Designing a minibinder for an ATPase family protein from Actinomycetes

Target sequence: MELRYLSEPDEASMLRRRLDRGSAEPRVNQVVDAHDLLAMRESVEQVSVHDDVLHYVVSLANATRHHPQVAVGASPRAELDLVQLSRARALLLGRDYVIPEDVKALATPAMAHRITLRPEMWVRKIQGSDVIEELLRRVPVPRARGTAQ

Starting binder: DESEEEVKKKLEKIREKAAKAIRKFDKAKAEGKLDEEKEKEFAKIGEKLAKEVFKVRKVSKEEADKIIDLLNSSGSPSKAFGNYLMVIVNFLPQ

Here is the predicted structure of the unmutated complex.
């Protein structure tokens, strides 16, 4: 079975829907998976993520999927993890909203191990982190801020 | 036992410590000083802060140890640090 990626707008919509669904039953003693722990927090769910930031996360993941040195790019699961880590970072730093800097700070640790490089890159000693750091320089960072009424 | 206000005050202090650790982590990374040994130091800081939160929230020793073992086996020390911060957030007041 071949994995089919959604378009970026469709993928961002799916990511938004997963964020809005949140944790159904946060029960610490029944959660043994690190991802389930990361998804359980109601306060993190209240940290806002503007659609431009969601599209930025999707653009980063999509760029890994199309990078010539990458055999298998980051999955939608890596996108969700990056967003949730960004929300936790924002909260700990005293904000109730994510900024692009949160995403940039966490992209490498969240995604570098979620991509598989082409075998010839191993000979050249290129690592997943090198790819992610290159993409952070190339993928446009959202700068648009609508004027409030 | 402890009042709601005392609990919230303790949790806010832990949040401040976590923020300080994040800023130190970011600085070390920006200066190119985040080697494996330094990453392990940050992972231990994350673990310590999580234990403080577990104590304030009266998480049982059995459950706390289970979470710590899970997060310490999660791969790289930098990933463990991030995961500990996420755990801490789960216990902060609204």
């Amino acid at each position: 079975m071949e994995l089919r990626y959604l378009s970026e707008p469709d993928e961002a919509s799916m990511l938004r829907r997963r964020l809005d669904r949140g944790s159904a039953e946060p029960r610490v003693n029944q959660v043994v998976d690190a991802h389930d722990l990361l998804a359980m927090r109601e306060s993190v769910e209240q940290v806002s993520v503007h659609d431009d930031v969601l599209h930025y996360v999707v653009s980063l993941a999509n760029a890994t999927r199309h990078h010539p040195q990458v055999a298998v790019g980051a999955s939608p699961r890596a996108e969700l993890d990056l967003v949730q880590l960004s929300r936790a970072r924002a909260l700990l730093l005293g904000r109730d909203y994510v900024i692009p800097e949160d995403v940039k700070a966490l992209a490498t640790p969240a995604m570098a191990h979620r991509i598989t490089l082409r075998p010839e890159m191993w000979v050249r000693k290129i690592q997943g982190s090198d790819v992610i750091e290159e993409l952070l320089r190339r993928v446009p960072v959202p700068r648009a801020r609508g004027t409030a009424q | 036992d402890e009042s709601e206000e005392e609990v919230k005050k303790k949790l806010e202090k832990i949040r401040e410590k976590a923020a300080k650790a994040i800023r130190k982590f970011d600085k070390a990374k920006a200066e190119g000083k985040l080697d494996e040994e330094k990453e392990k130091e940050f992972a231990k800081i994350g673990e310590k802060l999580a234990k403080e939160v577990f104590k304030v929230r009266k998480v049982s020793k059995e459950e706390a140890d289970k979470i710590i073992d899970l997060l310490n086996s999660s791969g790289s020390p930098s990933k463990a640090f991030g995961n500990y911060l996420m755990v801490i957030v789960n216990f902060l007041p609204q």

All structures here were computed, and every outcome came from comparing predicted interfaces rather than from measurement.

1. Predicted binding after changing the binder's Ala18 to Leu, Arg23 to Leu and Asp26 to Pro was far weaker, with no reliable pose. Asp26 had formed a salt bridge with target Arg89. Proline cannot do that, and may also have disrupted the first helix.

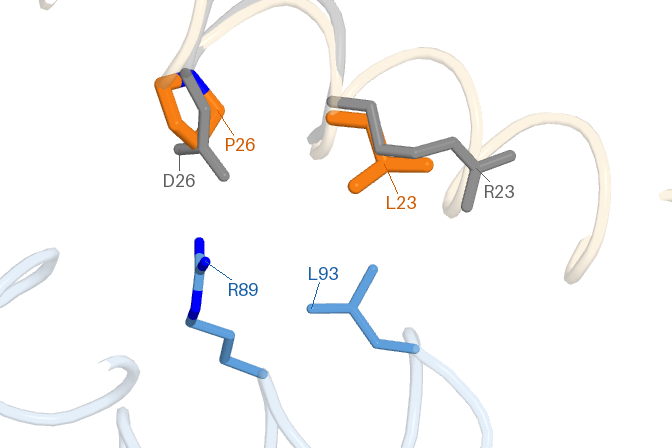
Asp26 to Pro and Arg23 to Leu, laid onto the earlier pose near target Arg89 and Leu93, with old side chains gray, new ones orange and target residues blue. Each close-up shows one of several predicted models, with close polar atoms joined by dashes; the description keeps to bonds found in a majority of the models.

2. The mutant carrying Ala43 to Gln and Pro93 to Ser was predicted to outperform the starting binder, and became the working design. Neither position explained why: 43 made no steady contact, and 93 still only grazed target Ser43. Elsewhere, binder Ala18 settled against target Leu92, and binder Lys29 gained a hydrogen bond to target Lys104's backbone.

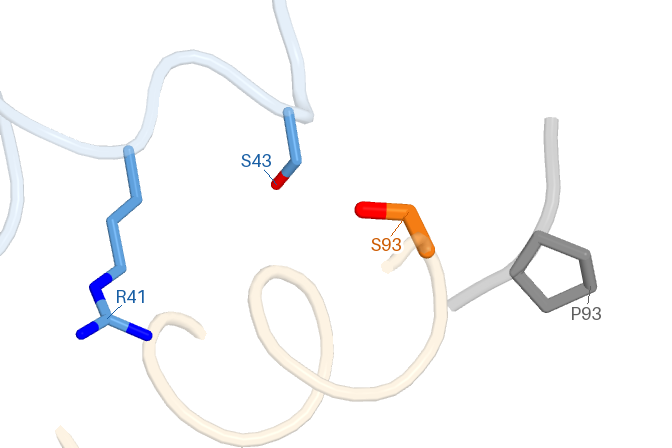
Pro93 to Ser, with target Arg41 and Ser43.

3. Modelled affinity following Lys79 to Arg and Asn83 to Pro was roughly maintained, and the working design stayed. Position 79 left target His113 and the like-charged Arg114 to pack and form a backbone hydrogen bond with target Pro109. The neighboring binder residues 76 to 78 gained contacts too, but position 83 lost its packing on target Leu38, perhaps offsetting them.

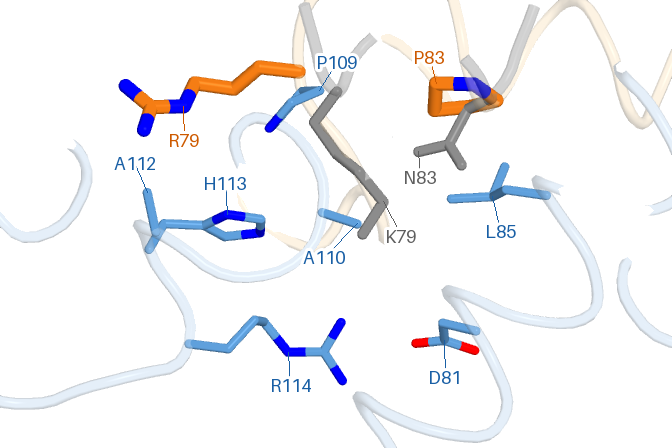
Lys79 to Arg and Asn83 to Pro, with target Leu85, Pro109, His113 and Arg114.

4. Binding after Leu85 to Val and Val87 to Leu was predicted to be much weaker, with no dependable pose. In the binder's fourth helix, these residues had rested on target Leu92 and Leu38, respectively. Both replacements stayed hydrophobic, suggesting that shape mattered at one or both sites.

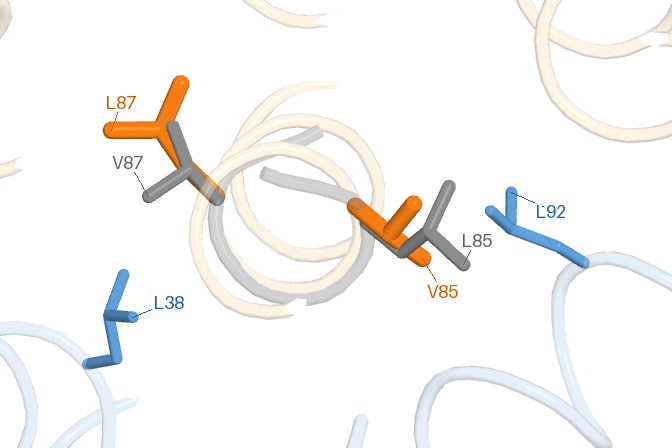
Val87 to Leu and Leu85 to Val, with target Leu38 and Leu92.

5. With Ala18 to Leu and Leu71 to Tyr, the binder was predicted to fall far short of the working design and could not be placed reliably. Ala18 had packed against target Leu92, while Leu71 had only brushed target Ala34. Either larger side chain may have lacked room.

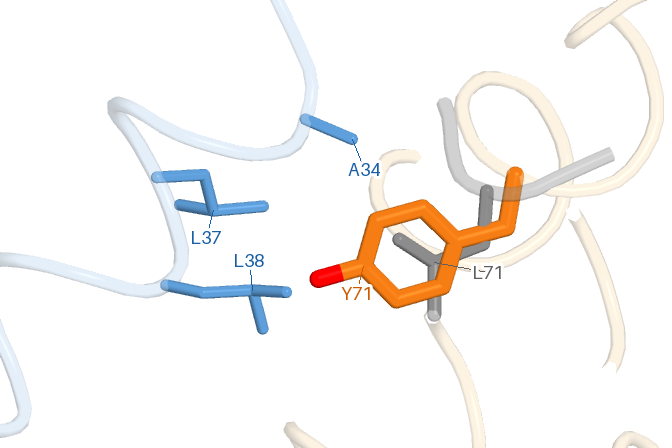
Leu71 to Tyr, laid onto the earlier pose near target Ala34, Leu37 and Leu38.

6. Computed affinity following Arg23 to Tyr, Leu70 to Val and Phe91 to Asn decreased. These positions lost their packing on target Leu93, Asp33 and Arg41, respectively. Binder Asn83 and Asn90 also lost packing, so the interface thinned in several places.

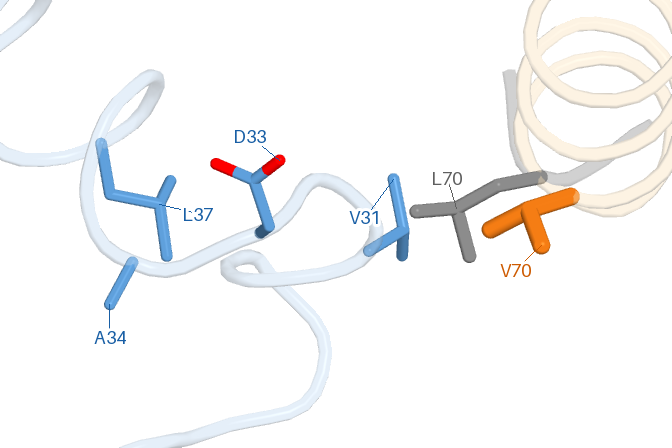
Leu70 to Val, with target Val31, Asp33, Ala34 and Leu37.

7. Predicted binding after Asp26 to Trp, Asn83 to Ile and Leu85 to Ile was far weaker, leaving no trustworthy pose. Tryptophan removed the charge that had paired with target Arg89. The isoleucines, which branch close to the backbone, may also have fitted poorly against target Leu38 and Leu92.

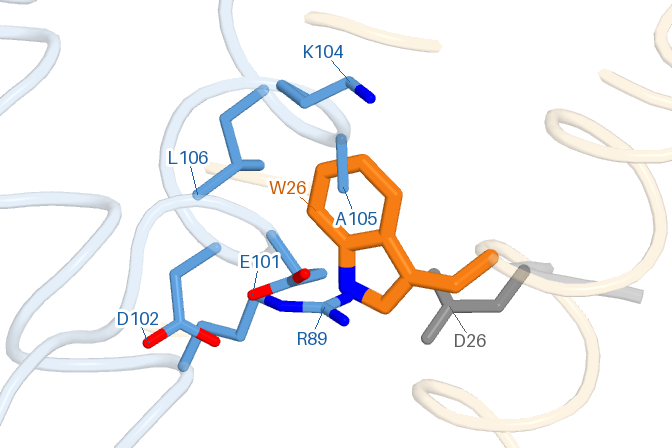
Asp26 to Trp, laid onto the earlier pose near target Arg89, Lys104 and Ala105.

8. The mutant with Ala18 to Leu and Arg23 to Met badly underperformed the working design in the prediction, and its pose was uncertain. The original residues had lain against target Leu92 and Leu93. Every mutant with Leu18 had now lost its pose, hinting at crowding, although that replacement was never tested alone.

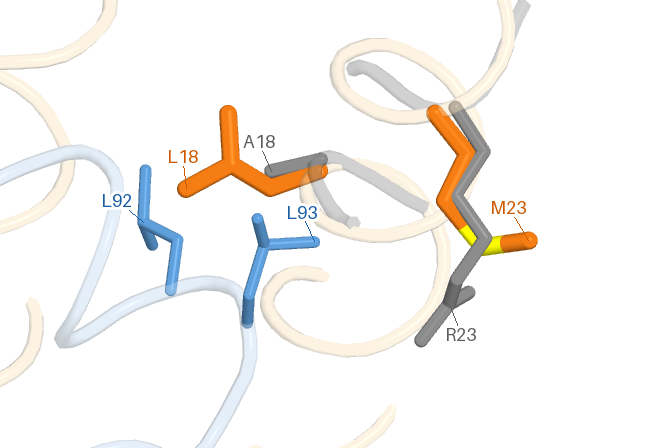
Ala18 to Leu and Arg23 to Met, laid onto the earlier pose near target Leu92 and Leu93.

9. Expected affinity following Ala19 to Phe and Met86 to Phe dropped sharply, and no clear pose emerged. Met86 had nestled among target Leu38, Gln84, Leu85 and Ala88, where a rigid ring might not fit as a flexible chain did. Ala19, at the edge of target Leu92 and Leu93, also gained considerable bulk.

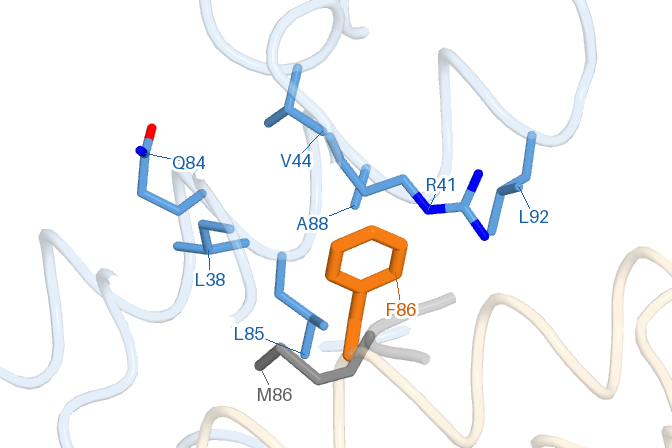
Met86 to Phe, with target Leu38, Gln84, Leu85 and Ala88.

10. Binding after Arg15 to Phe and Asn83 to Phe was computed to be much weaker, without a reliable pose. Arg15 had both packed against target Leu92 and hydrogen bonded to its backbone, a bond that phenylalanine's side chain cannot make. The other ring may have crowded target Leu38.

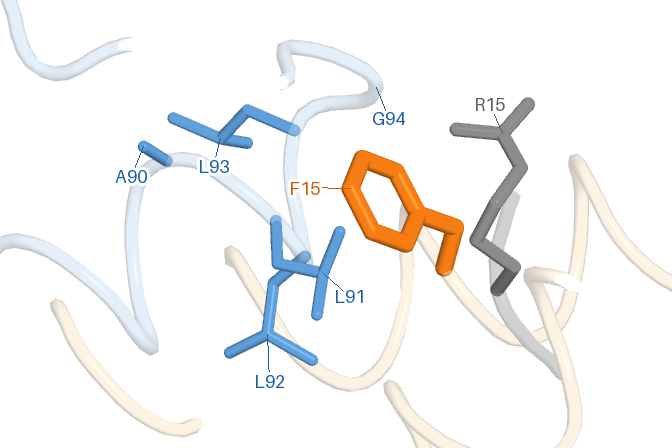
Arg15 to Phe, with target Leu91, Leu92, Leu93 and Gly94.

11. Carrying Leu70 to Lys and Asn90 to Leu, the binder was predicted to trail the working design. Leu90 still packed on target Arg41 but lost asparagine's hydrogen bonds to that residue's backbone and to target Ser43. Position 70 gave up target Asp33 for a glancing touch on Val32, and the pose shifted.

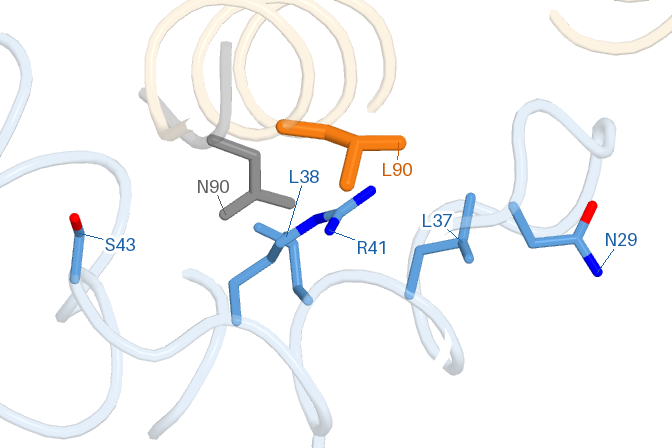
Asn90 to Leu, with target Leu38, Arg41 and Ser43.

12. Predicted affinity following Ala19 to Trp and Asp26 to Gln fell steeply, with no convincing pose. Glutamine is polar but lacks the charge for a salt bridge to target Arg89. Tryptophan, beside target Leu92 and Leu93, could equally have been responsible.

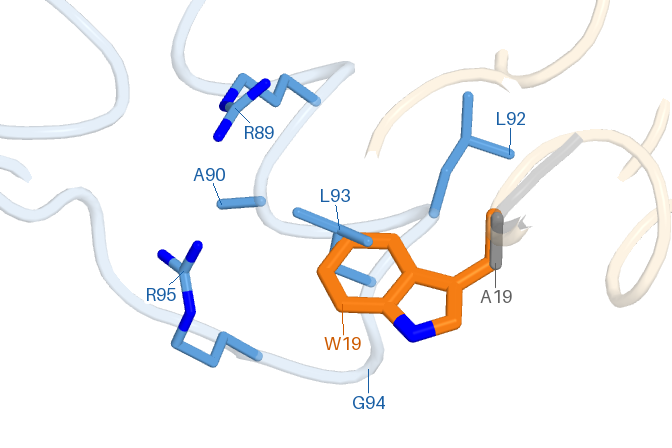
Ala19 to Trp, laid onto the earlier pose near target Arg89, Leu92 and Leu93.

13. Modelled binding after Val89 to Ser and Gln94 to Glu was weaker. Ser89 kept packing on target Ala88 and Leu92 and gained a backbone hydrogen bond to target Ser43, but let go of Leu91. Position 94 lost its faint contact with target Arg41, and binder Lys29 lost its hydrogen bonds to the backbone of target Lys104 and Ala105.

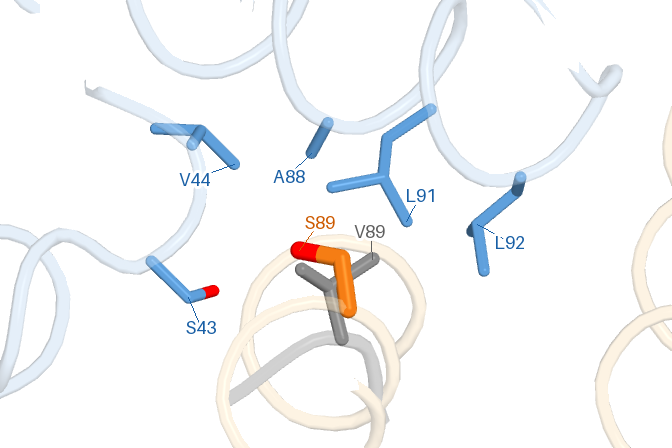
Val89 to Ser, with target Ser43, Ala88, Leu91 and Leu92.

14. The mutant carrying Gly82 to Leu and Val89 to Ala was predicted to far outperform the working design, and replaced it. Glycine had hardly reached target Leu85, whereas leucine packed on target Leu106 and Pro109. Ala89 made the same contacts as Ser89 had, so the new hydrophobic packing was a plausible cause, though neither replacement was isolated.

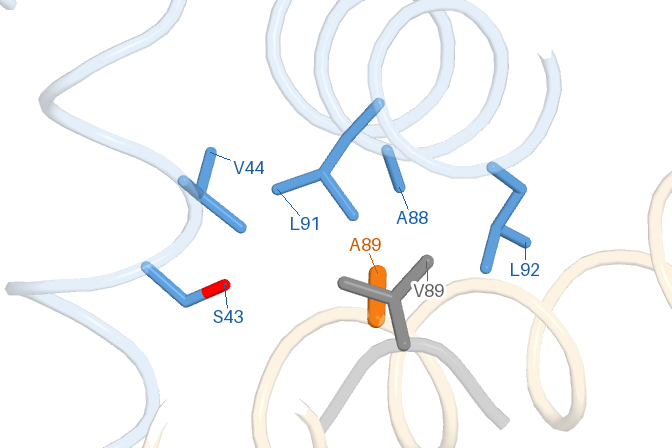
Val89 to Ala, with target Ser43, Ala88, Leu91 and Leu92.

15. Computed affinity following Leu70 to Phe, Leu82 to Gln and Ala89 to Asp decreased greatly, and the pose became unreliable. Leu70 had been resting on target Val31. The other replacements brought a polar group toward target Leu106 and Pro109 and a charge toward target Ala88 and Leu92, both probably costly to bury.

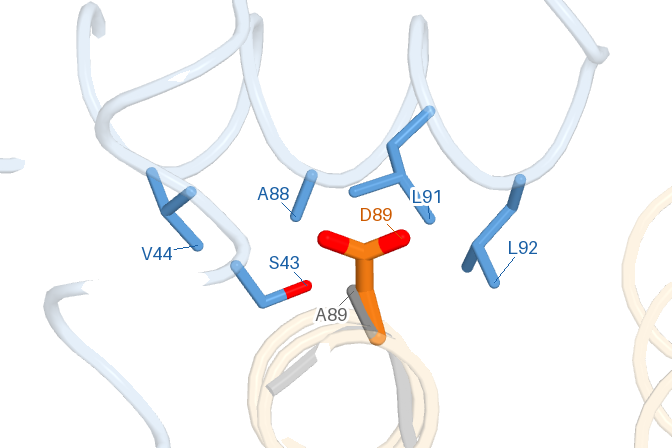
Ala89 to Asp, laid onto the earlier pose near target Ser43, Ala88 and Leu92.

16. Predicted binding after Leu71 to Val, Lys79 to Leu and Leu82 to Met was stronger, and all three were carried forward. Met82 kept the packing on target Leu106 and Pro109, while position 71 still had no steady contact. Leu79 only skimmed target Leu85, Pro109 and Ala110, but removing a positive charge near target Arg114 may have helped.

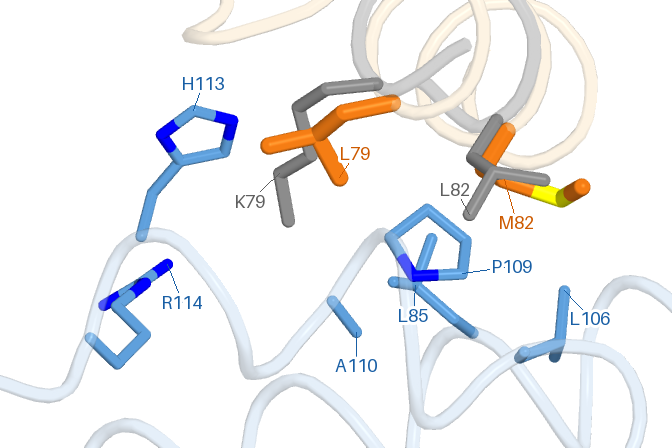
Leu82 to Met and Lys79 to Leu, with target Leu106, Pro109, His113 and Arg114.

17. With Ala30 to Glu, Leu70 to Ala and Gly75 to Lys, the binder roughly matched the working design in predicted binding and was not kept. Ala70 packed on target Ala34 as leucine had, and position 30 still had no steady contact. Lys75, in a loop, reached target His113 without evident benefit.

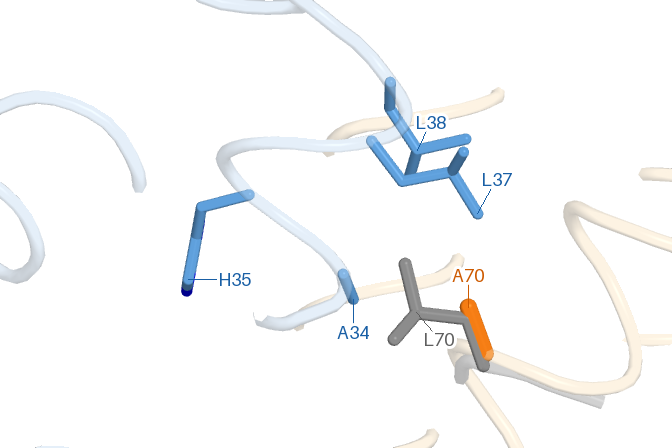
Leu70 to Ala, with target Ala34, His35, Leu37 and Leu38.

18. Expected affinity following Ile22 to Leu, Leu70 to Gly and Val87 to Tyr decreased. Position 22 kept target Leu93 but traded Leu92 for Arg89, while positions 70 and 87 lost target Ala34 and Leu38. Binder Met82 also slipped off target Pro109, and binder Asn90 lost its backbone hydrogen bond to target Ser43.

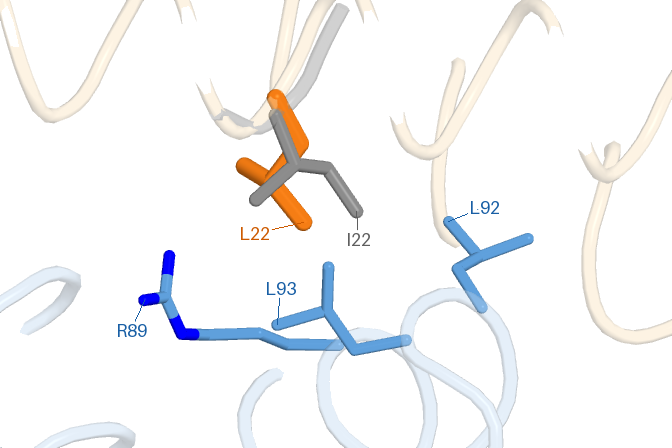
Ile22 to Leu, with target Arg89, Leu92 and Leu93.

The best design was mutant 16, which had a confidently modelled interface and far stronger predicted binding than the start. It carried Ala43 to Gln, Leu71 to Val, Lys79 to Leu, Gly82 to Met, Val89 to Ala and Pro93 to Ser.

Final binder: DESEEEVKKKLEKIREKAAKAIRKFDKAKAEGKLDEEKEKEFQKIGEKLAKEVFKVRKVSKEEADKIIDLVNSSGSPSLAFMNYLMVIANFLSQ

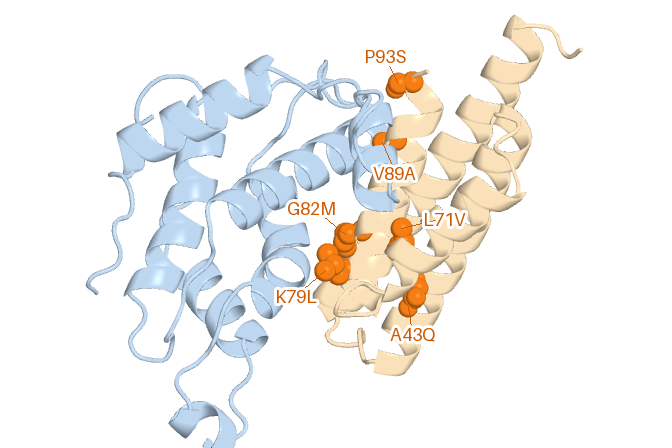
The whole final complex, target pale blue and binder pale orange, with side chains that differ from the start as orange spheres.

Replacements always came in groups, so single-position lessons remained inferences. The predictions favored close-fitting nonpolar cover for target Ala88, Leu92 and Leu93, supplied by binder Ala18, Ala19, Ile22, Leu85, Met86 and Ala89. They also favored leucine or methionine at binder position 82 against target Leu106 and Pro109, Val87 against target Leu38, and leucine or alanine at 70 against target Ala34.

Around this packing, the favored design paired binder Asp26 with target Arg89 and binder Glu63 with target Arg41. Binder Arg15 and Lys29 hydrogen bonded to the target backbone, while binder Asn90 and Phe91 lay against target Arg41. The predictions argued for avoiding extra bulk at binder positions 18 and 19, aromatic rings at 15, 83, 86 and 87, polar side chains at 82 and 89, and loss of the negative charge at 26.